Student: The target is the beta sliding clamp from Bacillota.

Target sequence: MKFNIEKREISTLTALVHRAASNKSTIPVLSGLHISIDPETGLTMTATDMEIGIKASTTNVDVVEAGSVLVNAAYFADFIRLLPDTIISFELNKEASKLNISYGRSSSKLNIYLESEYPDLPISKMEHKVTIPQDILKEGLRKTSFAAAANHFRQVFTGVLFDQMPGGVMKIVASDTHRLAYYTCALEKQDIESFKFVIPIRTVNEIMRFLEDSPEPINIATSENNVIFYKEDVLLLSRLIEGQYPNYESVIPANFTTEINVKTKILASSLGRAKTMPTDDKFQIQHVQFILQQQEAILNSYSESMGEISEVIEDIEIQGETDLKIAFNTNYFLDAIKIFESECDSVIIKFSGALSPALIKNPEKENYLYILVPMRTNN

Starting minibinder sequence: DEDEEEEEAEKYLRQYFSPESIEIIMERLGSKDDIMDLILFAMQVAVNNPDLSDEELLEAYLEEKEKQ

Co-folded model of the target and the binder:
Amino acid sequence: MKFNIEKREISTLTALVHRAASNKSTIPVLSGLHISIDPETGLTMTATDMEIGIKASTTNVDVVEAGSVLVNAAYFADFIRLLPDTIISFELNKEASKLNISYGRSSSKLNIYLESEYPDLPISKMEHKVTIPQDILKEGLRKTSFAAAANHFRQVFTGVLFDQMPGGVMKIVASDTHRLAYYTCALEKQDIESFKFVIPIRTVNEIMRFLEDSPEPINIATSENNVIFYKEDVLLLSRLIEGQYPNYESVIPANFTTEINVKTKILASSLGRAKTMPTDDKFQIQHVQFILQQQEAILNSYSESMGEISEVIEDIEIQGETDLKIAFNTNYFLDAIKIFESECDSVIIKFSGALSPALIKNPEKENYLYILVPMRTNN
Amino acid sequence: DEDEEEEEAEKYLRQYFSPESIEIIMERLGSKDDIMDLILFAMQVAVNNPDLSDEELLEAYLEEKEKQ
């Protein structure tokens, strides 16, 4: 194996791919970065921890001799990042078990992994192929993934659901059973069979680094128990979370008694202050009382140990029933308001009663709903 | 780690049930799967039947489970 490449080119690939390698696996080769050189396909890098795999390639390489090598992913990434911005020459010396690296008048010899086999990414038999703009996918994941549970023995609640509907509507959903984030987008291709899958939050985090703020498309496909996100030179494979996702549409309320319009910054500030109150609850769950009286809203938070907060929420519009007292988990309420604060000056909140889920939305958009289940406080 | 999972199950119940009711639920439901099925049921019922007490909600769940 022998090749020459611009530092910037190999550094870009290495920075992306090495993140899929594992530092803590009991399987030594999973900490590795696989580098393959071929005259037709150029340079290909692959890393995997068996849950996520990333493969990236470039033809912007001078191939002298084909071959492959396995190196420590974290070390190689750090080393390449620190190299000068010049043409870098690589030559494998199998007998010495060294990767020779030349840069200007300087050289280094890095130890290689002696293991001859590296796992192939299982990308055969792709099904359920769809194409989505990268910026739309990025927005959908940003607006939903935070609502997944960090830990749950029902694993589907630790991930993000992709629910492809007939007629080219895709729904991106996450829930921990106490709140639900619901995002919809229309795809250009409308003649698509329905399918659904759940991806881990780890996968969302890696996809978010992969995605550009661009309308340029990305492809999504499934292969057995995996999902594949790919564009021309880059592919991310992830294991799916197995299990039946509950009927999330059944928890979206359709009938409301009260609707409010409230400034996002005012509500976010009040919730932020309310969050400072210690909880007296055995379960360490902080909540706020949200009170509609006549034509004003009051946000209350109380702690026996610290005191109380009572804030009037100014500049509010109320339609329907004006007498309501409802309690919410402060963090779950604030999570939603922070999403809306980045895009709109005010939010609509719709209520169906003190013990029914509330619906939160942007006044000017229909493609995102947040469902917030109230807390019971009067026992 | 069974103790950590039990604490997580109790935490998830807290949004739907009072602390007193959670103790009763943990005694009456023998498995974490049952507890999570109750939570899912409670989430769906809260849309349509907001005035149920903790006890009524638990009993409605148990009746629904027996039909299955």
């Amino acid at each position: 194996m022998k090749f020459n490449i611009e530092k910037r080119e190999i550094s870009t690939l290495t920075a992306l791919v090495h993140r899929a390698a594992s530092n803590k696996s009991t399987i030594p080769v999973l900490s590795g970065l696989h580098i393959s050189i071929d005259p037709e396909t150029g340079l290909t890098m692959t890393a995997t921890d068996m849950e996520i795999g990333i493969k990236a390639s470039t033809t912007n390489v001078d191939v002298v001799e084909a071959g492959s090598v396995l190196v420590n992913a974290a070390y190689f990434a750090d080393f390449i990042r620190l190299l000068p911005d010049t043409i870098i020459s690589f030559e494998l010396n199998k007998e010495a078990s060294k990767l020779n690296i030349s840069y200007g008048r300087s050289s280094s010899k890095l130890n290689i992994y002696l293991e001859s086999e590296y796992p192939d990414l299982p990308i055969s038999k792709m099904e359920h192929k769809v194409t989505i703009p990268q910026d739309i996918l990025k927005e959908g994941l940003r607006k939903t993934s935070f609502a997944a549970a960090a830990n749950h023995f029902r694993q589907v609640f630790t991930g993000v659901l992709f629910d492809q509907m007939p007629g080219g509507v895709m729904k991106i959903v996450a829930s921990d059973t106490h709140r639900l984030a619901y995002y919809t987008c229309a795809l250009e291709k409308q003649d698509i069979e329905s399918f659904k899958f759940v991806i881990p939050i780890r996968t969302v985090n890696e996809i978010m680094r992969f995605l550009e703020d661009s309308p340029e498309p990305i492809n999504i496909a499934t292969s057995e128990n995996n999902v594949i996100f790919y564009k021309e030179d880059v592919l991310l494979l992830s294991r799916l979370i197995e299990g039946q996702y509950p009927n999330y549409e059944s928890v979206i309320p359709a009938n409301f008694t009260t609707e409010i319009n409230v400034k996002t910054k005012i509500l976010a500030s009040s919730l932020g202050r309310a969050k400072t109150m210690p909880t007296d609850d055995k379960f360490q769950i902080q909540h706020v009382q949200f009170i509609l009286q006549q034509q004003e809203a009051i946000l209350n938070s109380y702690s026996e140990s610290m005191g109380e907060i009572s804030e009037v929420i100014e500049d509010i519009e109320i339609q329907g029933e004006t007498d309501l007292k409802i309690a919410f988990n402060t963090n779950y309420f604030l999570d939603a308001i922070k999403i809306f604060e980045s895009e709109c000056d005010s939010v609509i909140i719709k209520f169906s009663g003190a013990l029914s889920p509330a619906l939160i939305k942007n006044p000017e958009k229909e493609n995102y709903l947040y469902i917030l289940v109230p807390m019971r406080t009067n026992n | 780690d069974e103790d950590e999972e039990e604490e997580e199950a109790e935490k998830y119940l807290r949004q739907y049930f009072s602390p007193e009711s959670i103790e009763i639920i943990m005694e009456r439901l023998g498995s974490k799967d049952d507890i999570m099925d109750l939570i899912l049921f409670a989430m769906q019922v809260a849309v349509n039947n907001p005035d149920l007490s903790d006890e009524e909600l638990l009993e409605a769940y148990l009746e629904e489970k027996e039909k299955q």

Tutor: Every structure and effect here is a computational prediction, with no experiment to confirm it.

Student: What does V47M do in the binder's third helix?

Tutor: It is predicted to impair binding. V47 rests against the target's V251, P253 and P357, whereas the methionine variant cannot be placed reliably. This nonpolar patch may suit a short, branched side chain better than a long one. V47 stays.

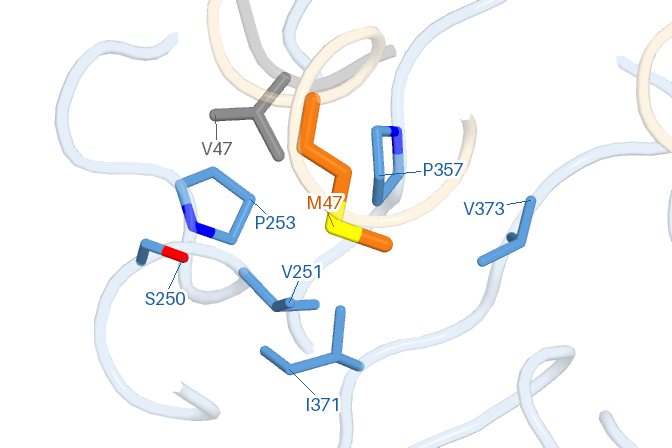
V47M near target V251, P253 and P357, with the old side chain gray, the new one orange and target residues blue. The close-ups each come from a single predicted structure, whose polar contacts are dashed; only those that persist from model to model count as bonds in the text.

Student: And Y16Q, in the first helix?

Tutor: The modelled interface improves, making this the baseline. Like tyrosine, glutamine hydrogen-bonds to the target's T177 backbone and lies against H178 and V373, but it adds a hydrogen bond to H178. A slimmer amide probably suits this partly polar site. Other contacts shift too: binder E10 gains a salt bridge to target K282, while binder R14 and Q15 each lose a bond to the target's backbone.

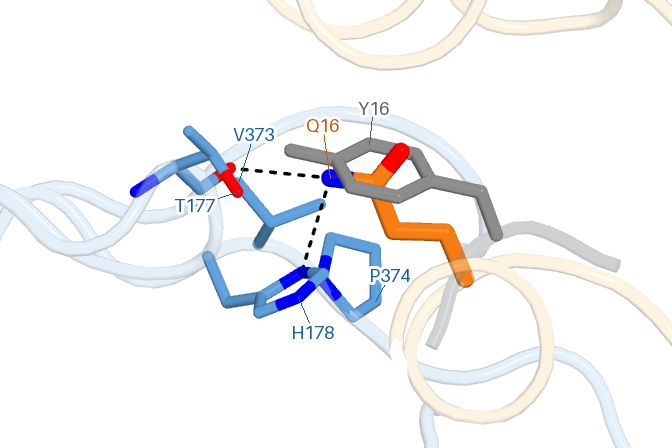
Y16Q beside target T177, H178 and V373.

Student: What about D54L, in the fourth helix?

Tutor: That is expected to hurt badly. D54 forms a salt bridge with target R376, and with leucine no dependable binding arrangement emerges. Losing the charge pair is the likely cause, and the baseline keeps aspartate.

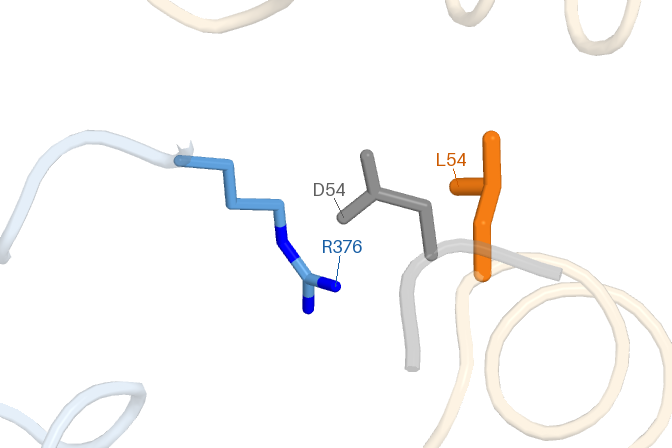
D54L beside target R376.

Student: How does R14K fare in the first helix?

Tutor: The modelled interface deteriorates, so R14 remains. Arginine makes a salt bridge with target D281 and leans on F283 and I285. Lysine still touches D281 and I285, but loses the bridge and the F283 contact. Positive charge alone seems insufficient; arginine's reach and broad, flat tip may matter.

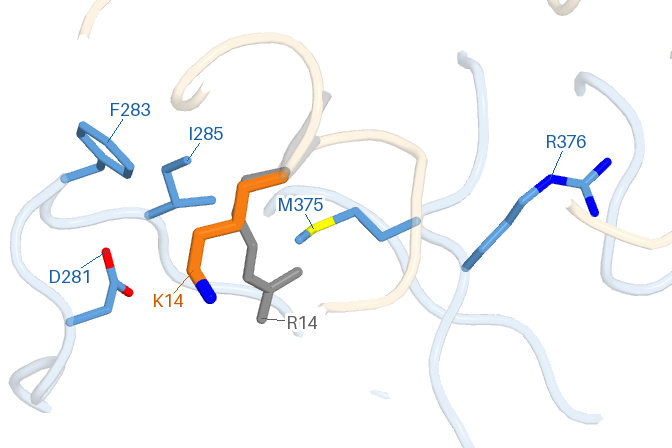
R14K among target D281, F283 and I285.

Student: What happens with N49P, at the end of the third helix?

Tutor: It is predicted to impair binding severely and is dropped. N49 only grazes target S356, yet the variant has no reliable placement. That faint contact explains little. Proline lacks a backbone amide hydrogen and restricts the chain, so it may distort the helix end.

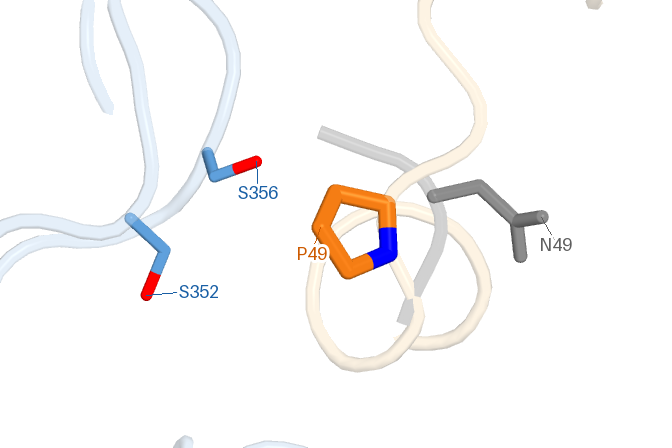
N49P near target S352 and S356.

Student: And M36I, earlier in that helix?

Tutor: This mutation is expected to help, and it joins the baseline. Both side chains sit against target H152, F153 and R154, though the less flexible isoleucine may fit more steadily. Nearby, binder Y12 moves its hydrogen bond from the target's N151 backbone to that of F153. Binder D33 also gains contact with F153, while binder Q44 loses contact with target V251.

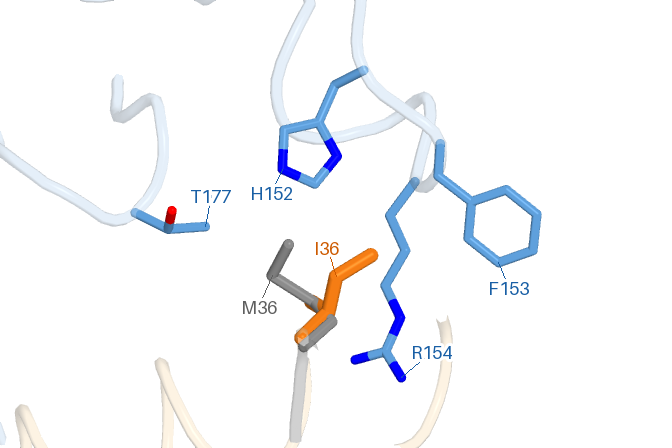
M36I beside target H152, F153 and R154.

Student: What does M43V do, in the same helix?

Tutor: It is predicted to improve binding and is carried forward. Valine keeps methionine's contacts with target V251 and V373 while giving up T177. A compact nonpolar group apparently fits those two valines well, even though it touches less of the target.

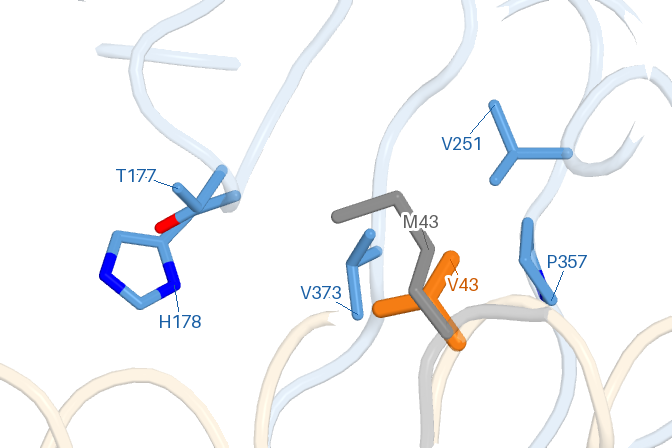
M43V among target T177, V251 and V373.

Student: How about L57F, in the fourth helix?

Tutor: The modelled interface deteriorates sharply, and leucine stays. L57 merely brushes target R376, but with phenylalanine the binder's position becomes uncertain. Target contacts do not account for this; the binder's own packing may be disturbed.

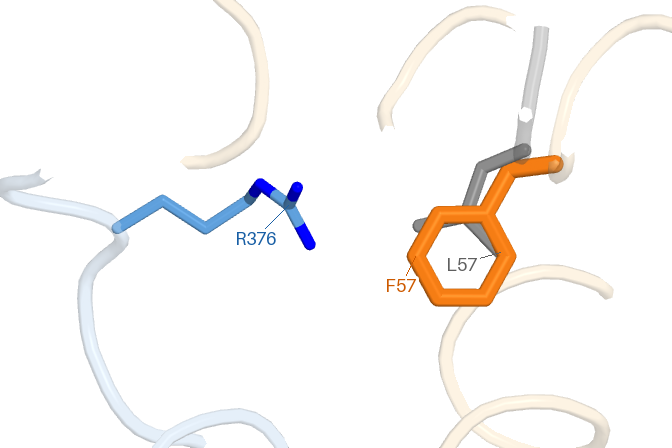
L57F near target R376.

Student: What if K32A, L38F, I39F and V43A come together in the third helix?

Tutor: Together they are expected to hurt greatly, so none is kept. In the baseline, binder K32 meets target F153, I39 meets target H178, and V43 meets target V251 and V373, while L38 has no consistent target partner. The variant finds no trustworthy placement. The alanines may remove useful packing and the phenylalanines may crowd their neighbours, but no single mutation can be blamed.

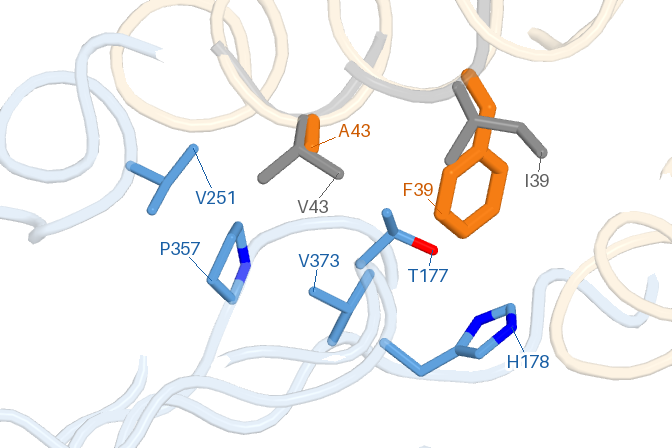
V43A and I39F near target H178, V251 and V373.

Student: And V43Q alone?

Tutor: It is predicted to impair binding. Glutamine keeps target V373 and adds a hydrogen bond to the T177 backbone, but loses V251. Binder V47 also loses its contacts with target P253 and P357. The new bond seems a poor trade for that nonpolar packing, and V43 remains.

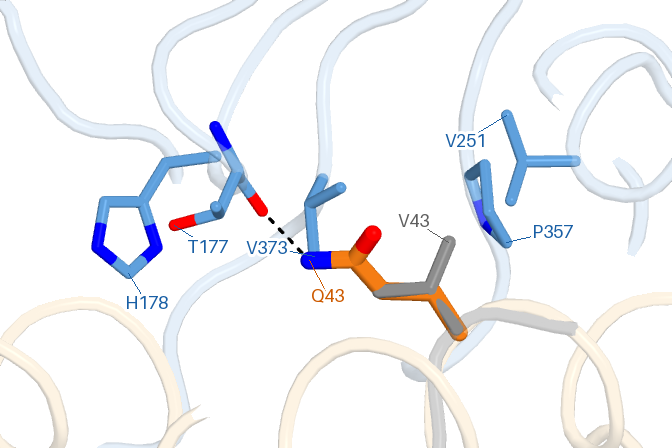
V43Q among target T177, V251, P357 and V373.

Student: Back in the fourth helix, what does L57I do?

Tutor: The modelled interface deteriorates greatly, leaving the baseline unchanged. Leucine's marginal contact with target R376 again fails to explain why the variant cannot be positioned with confidence. Since both phenylalanine and isoleucine fare badly, leucine's particular shape may support the binder's fold.

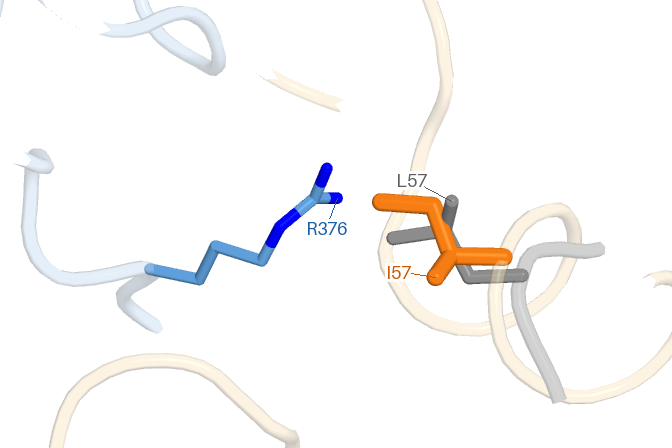
L57I near target R376, with the variant laid onto the earlier design's pose.

Student: What about Y12E, in the first helix?

Tutor: It is expected to help and enters the baseline. Tyrosine lies against target H152 and hydrogen-bonds to the F153 backbone. Glutamate exchanges both for a hydrogen bond to target H178, and binder I36 loses its F153 contact. A carboxylate is a good hydrogen-bond acceptor, so pairing with that histidine plausibly outweighs the lost contacts.

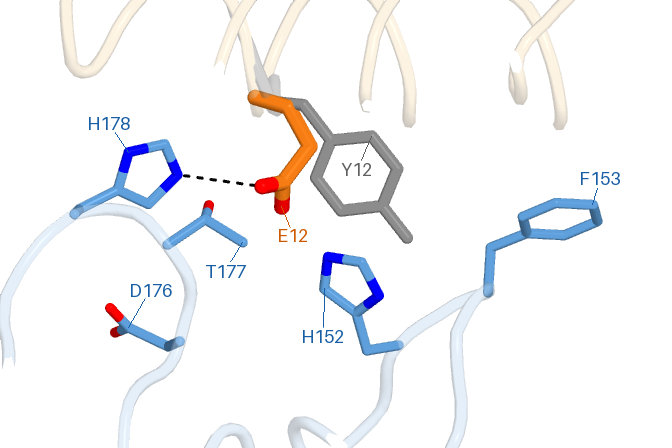
Y12E near target H152, F153 and H178.

Student: How do E27D in the second helix, L40I and A46S in the third, and P50G in the following loop fare together?

Tutor: The modelled interface improves, and all four are kept. Position 27 has no stable target contact either way. I40 retains target F157 but loses leucine's contacts with T177 and P246. S46 touches target S356, as alanine does. P50 skims target S352, L355 and S356, whereas G50 skims only S356.

Elsewhere, binder D51 gains contact with target G353 and a hydrogen bond to the A354 backbone, and the backbone of binder Q16 bonds to target R376. Glycine might let the loop settle differently, but this variant cannot separate the four contributions.

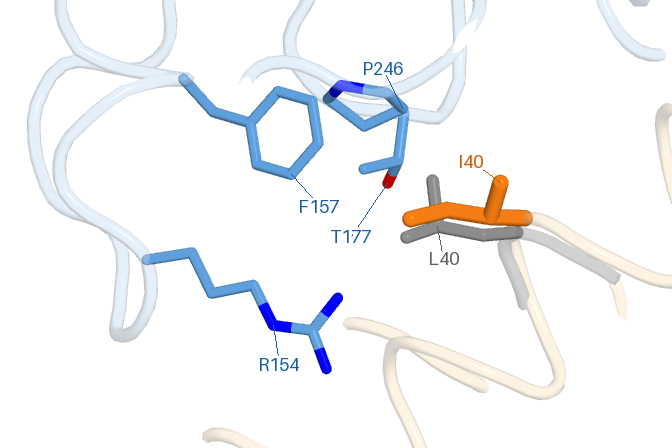
L40I near target F157, T177 and P246.

Student: Which design comes out best overall?

Tutor: That variant, which carries Y12E, Y16Q, E27D, M36I, L40I, M43V, A46S and P50G. Its modelled interface is far better than the starting one and is predicted with confidence.

Final sequence: DEDEEEEEAEKELRQQFSPESIEIIMDRLGSKDDIIDLIIFAVQVSVNNGDLSDEELLEAYLEEKEKQ

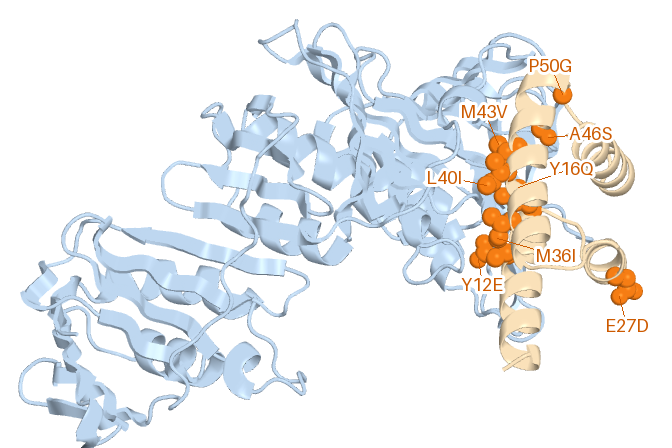
The whole final complex, with the target pale blue, the binder pale orange and side chains that differ from the start as orange spheres.

Student: So what does this target want from a binder?

Tutor: The predictions favor polar partners for target H178, namely glutamate at binder position 12 and glutamine at 16. They favor arginine at 14 facing target D281, and aspartate at 54 facing target R376. Along the third helix they prefer compact, branched nonpolar residues: isoleucine at 36 against target H152 and R154, and valines at 43 and 47 on the target patch of V251, P253, P357 and V373. Binder Q15, D33, D37 and D51 also make polar contacts, though no variant tests them.

The predictions argue against lysine at 14, leucine in place of the charge at 54, and long side chains at 43 or 47. They also discourage proline at 49 and swapping L57 for phenylalanine or isoleucine, even though those positions scarcely meet the target.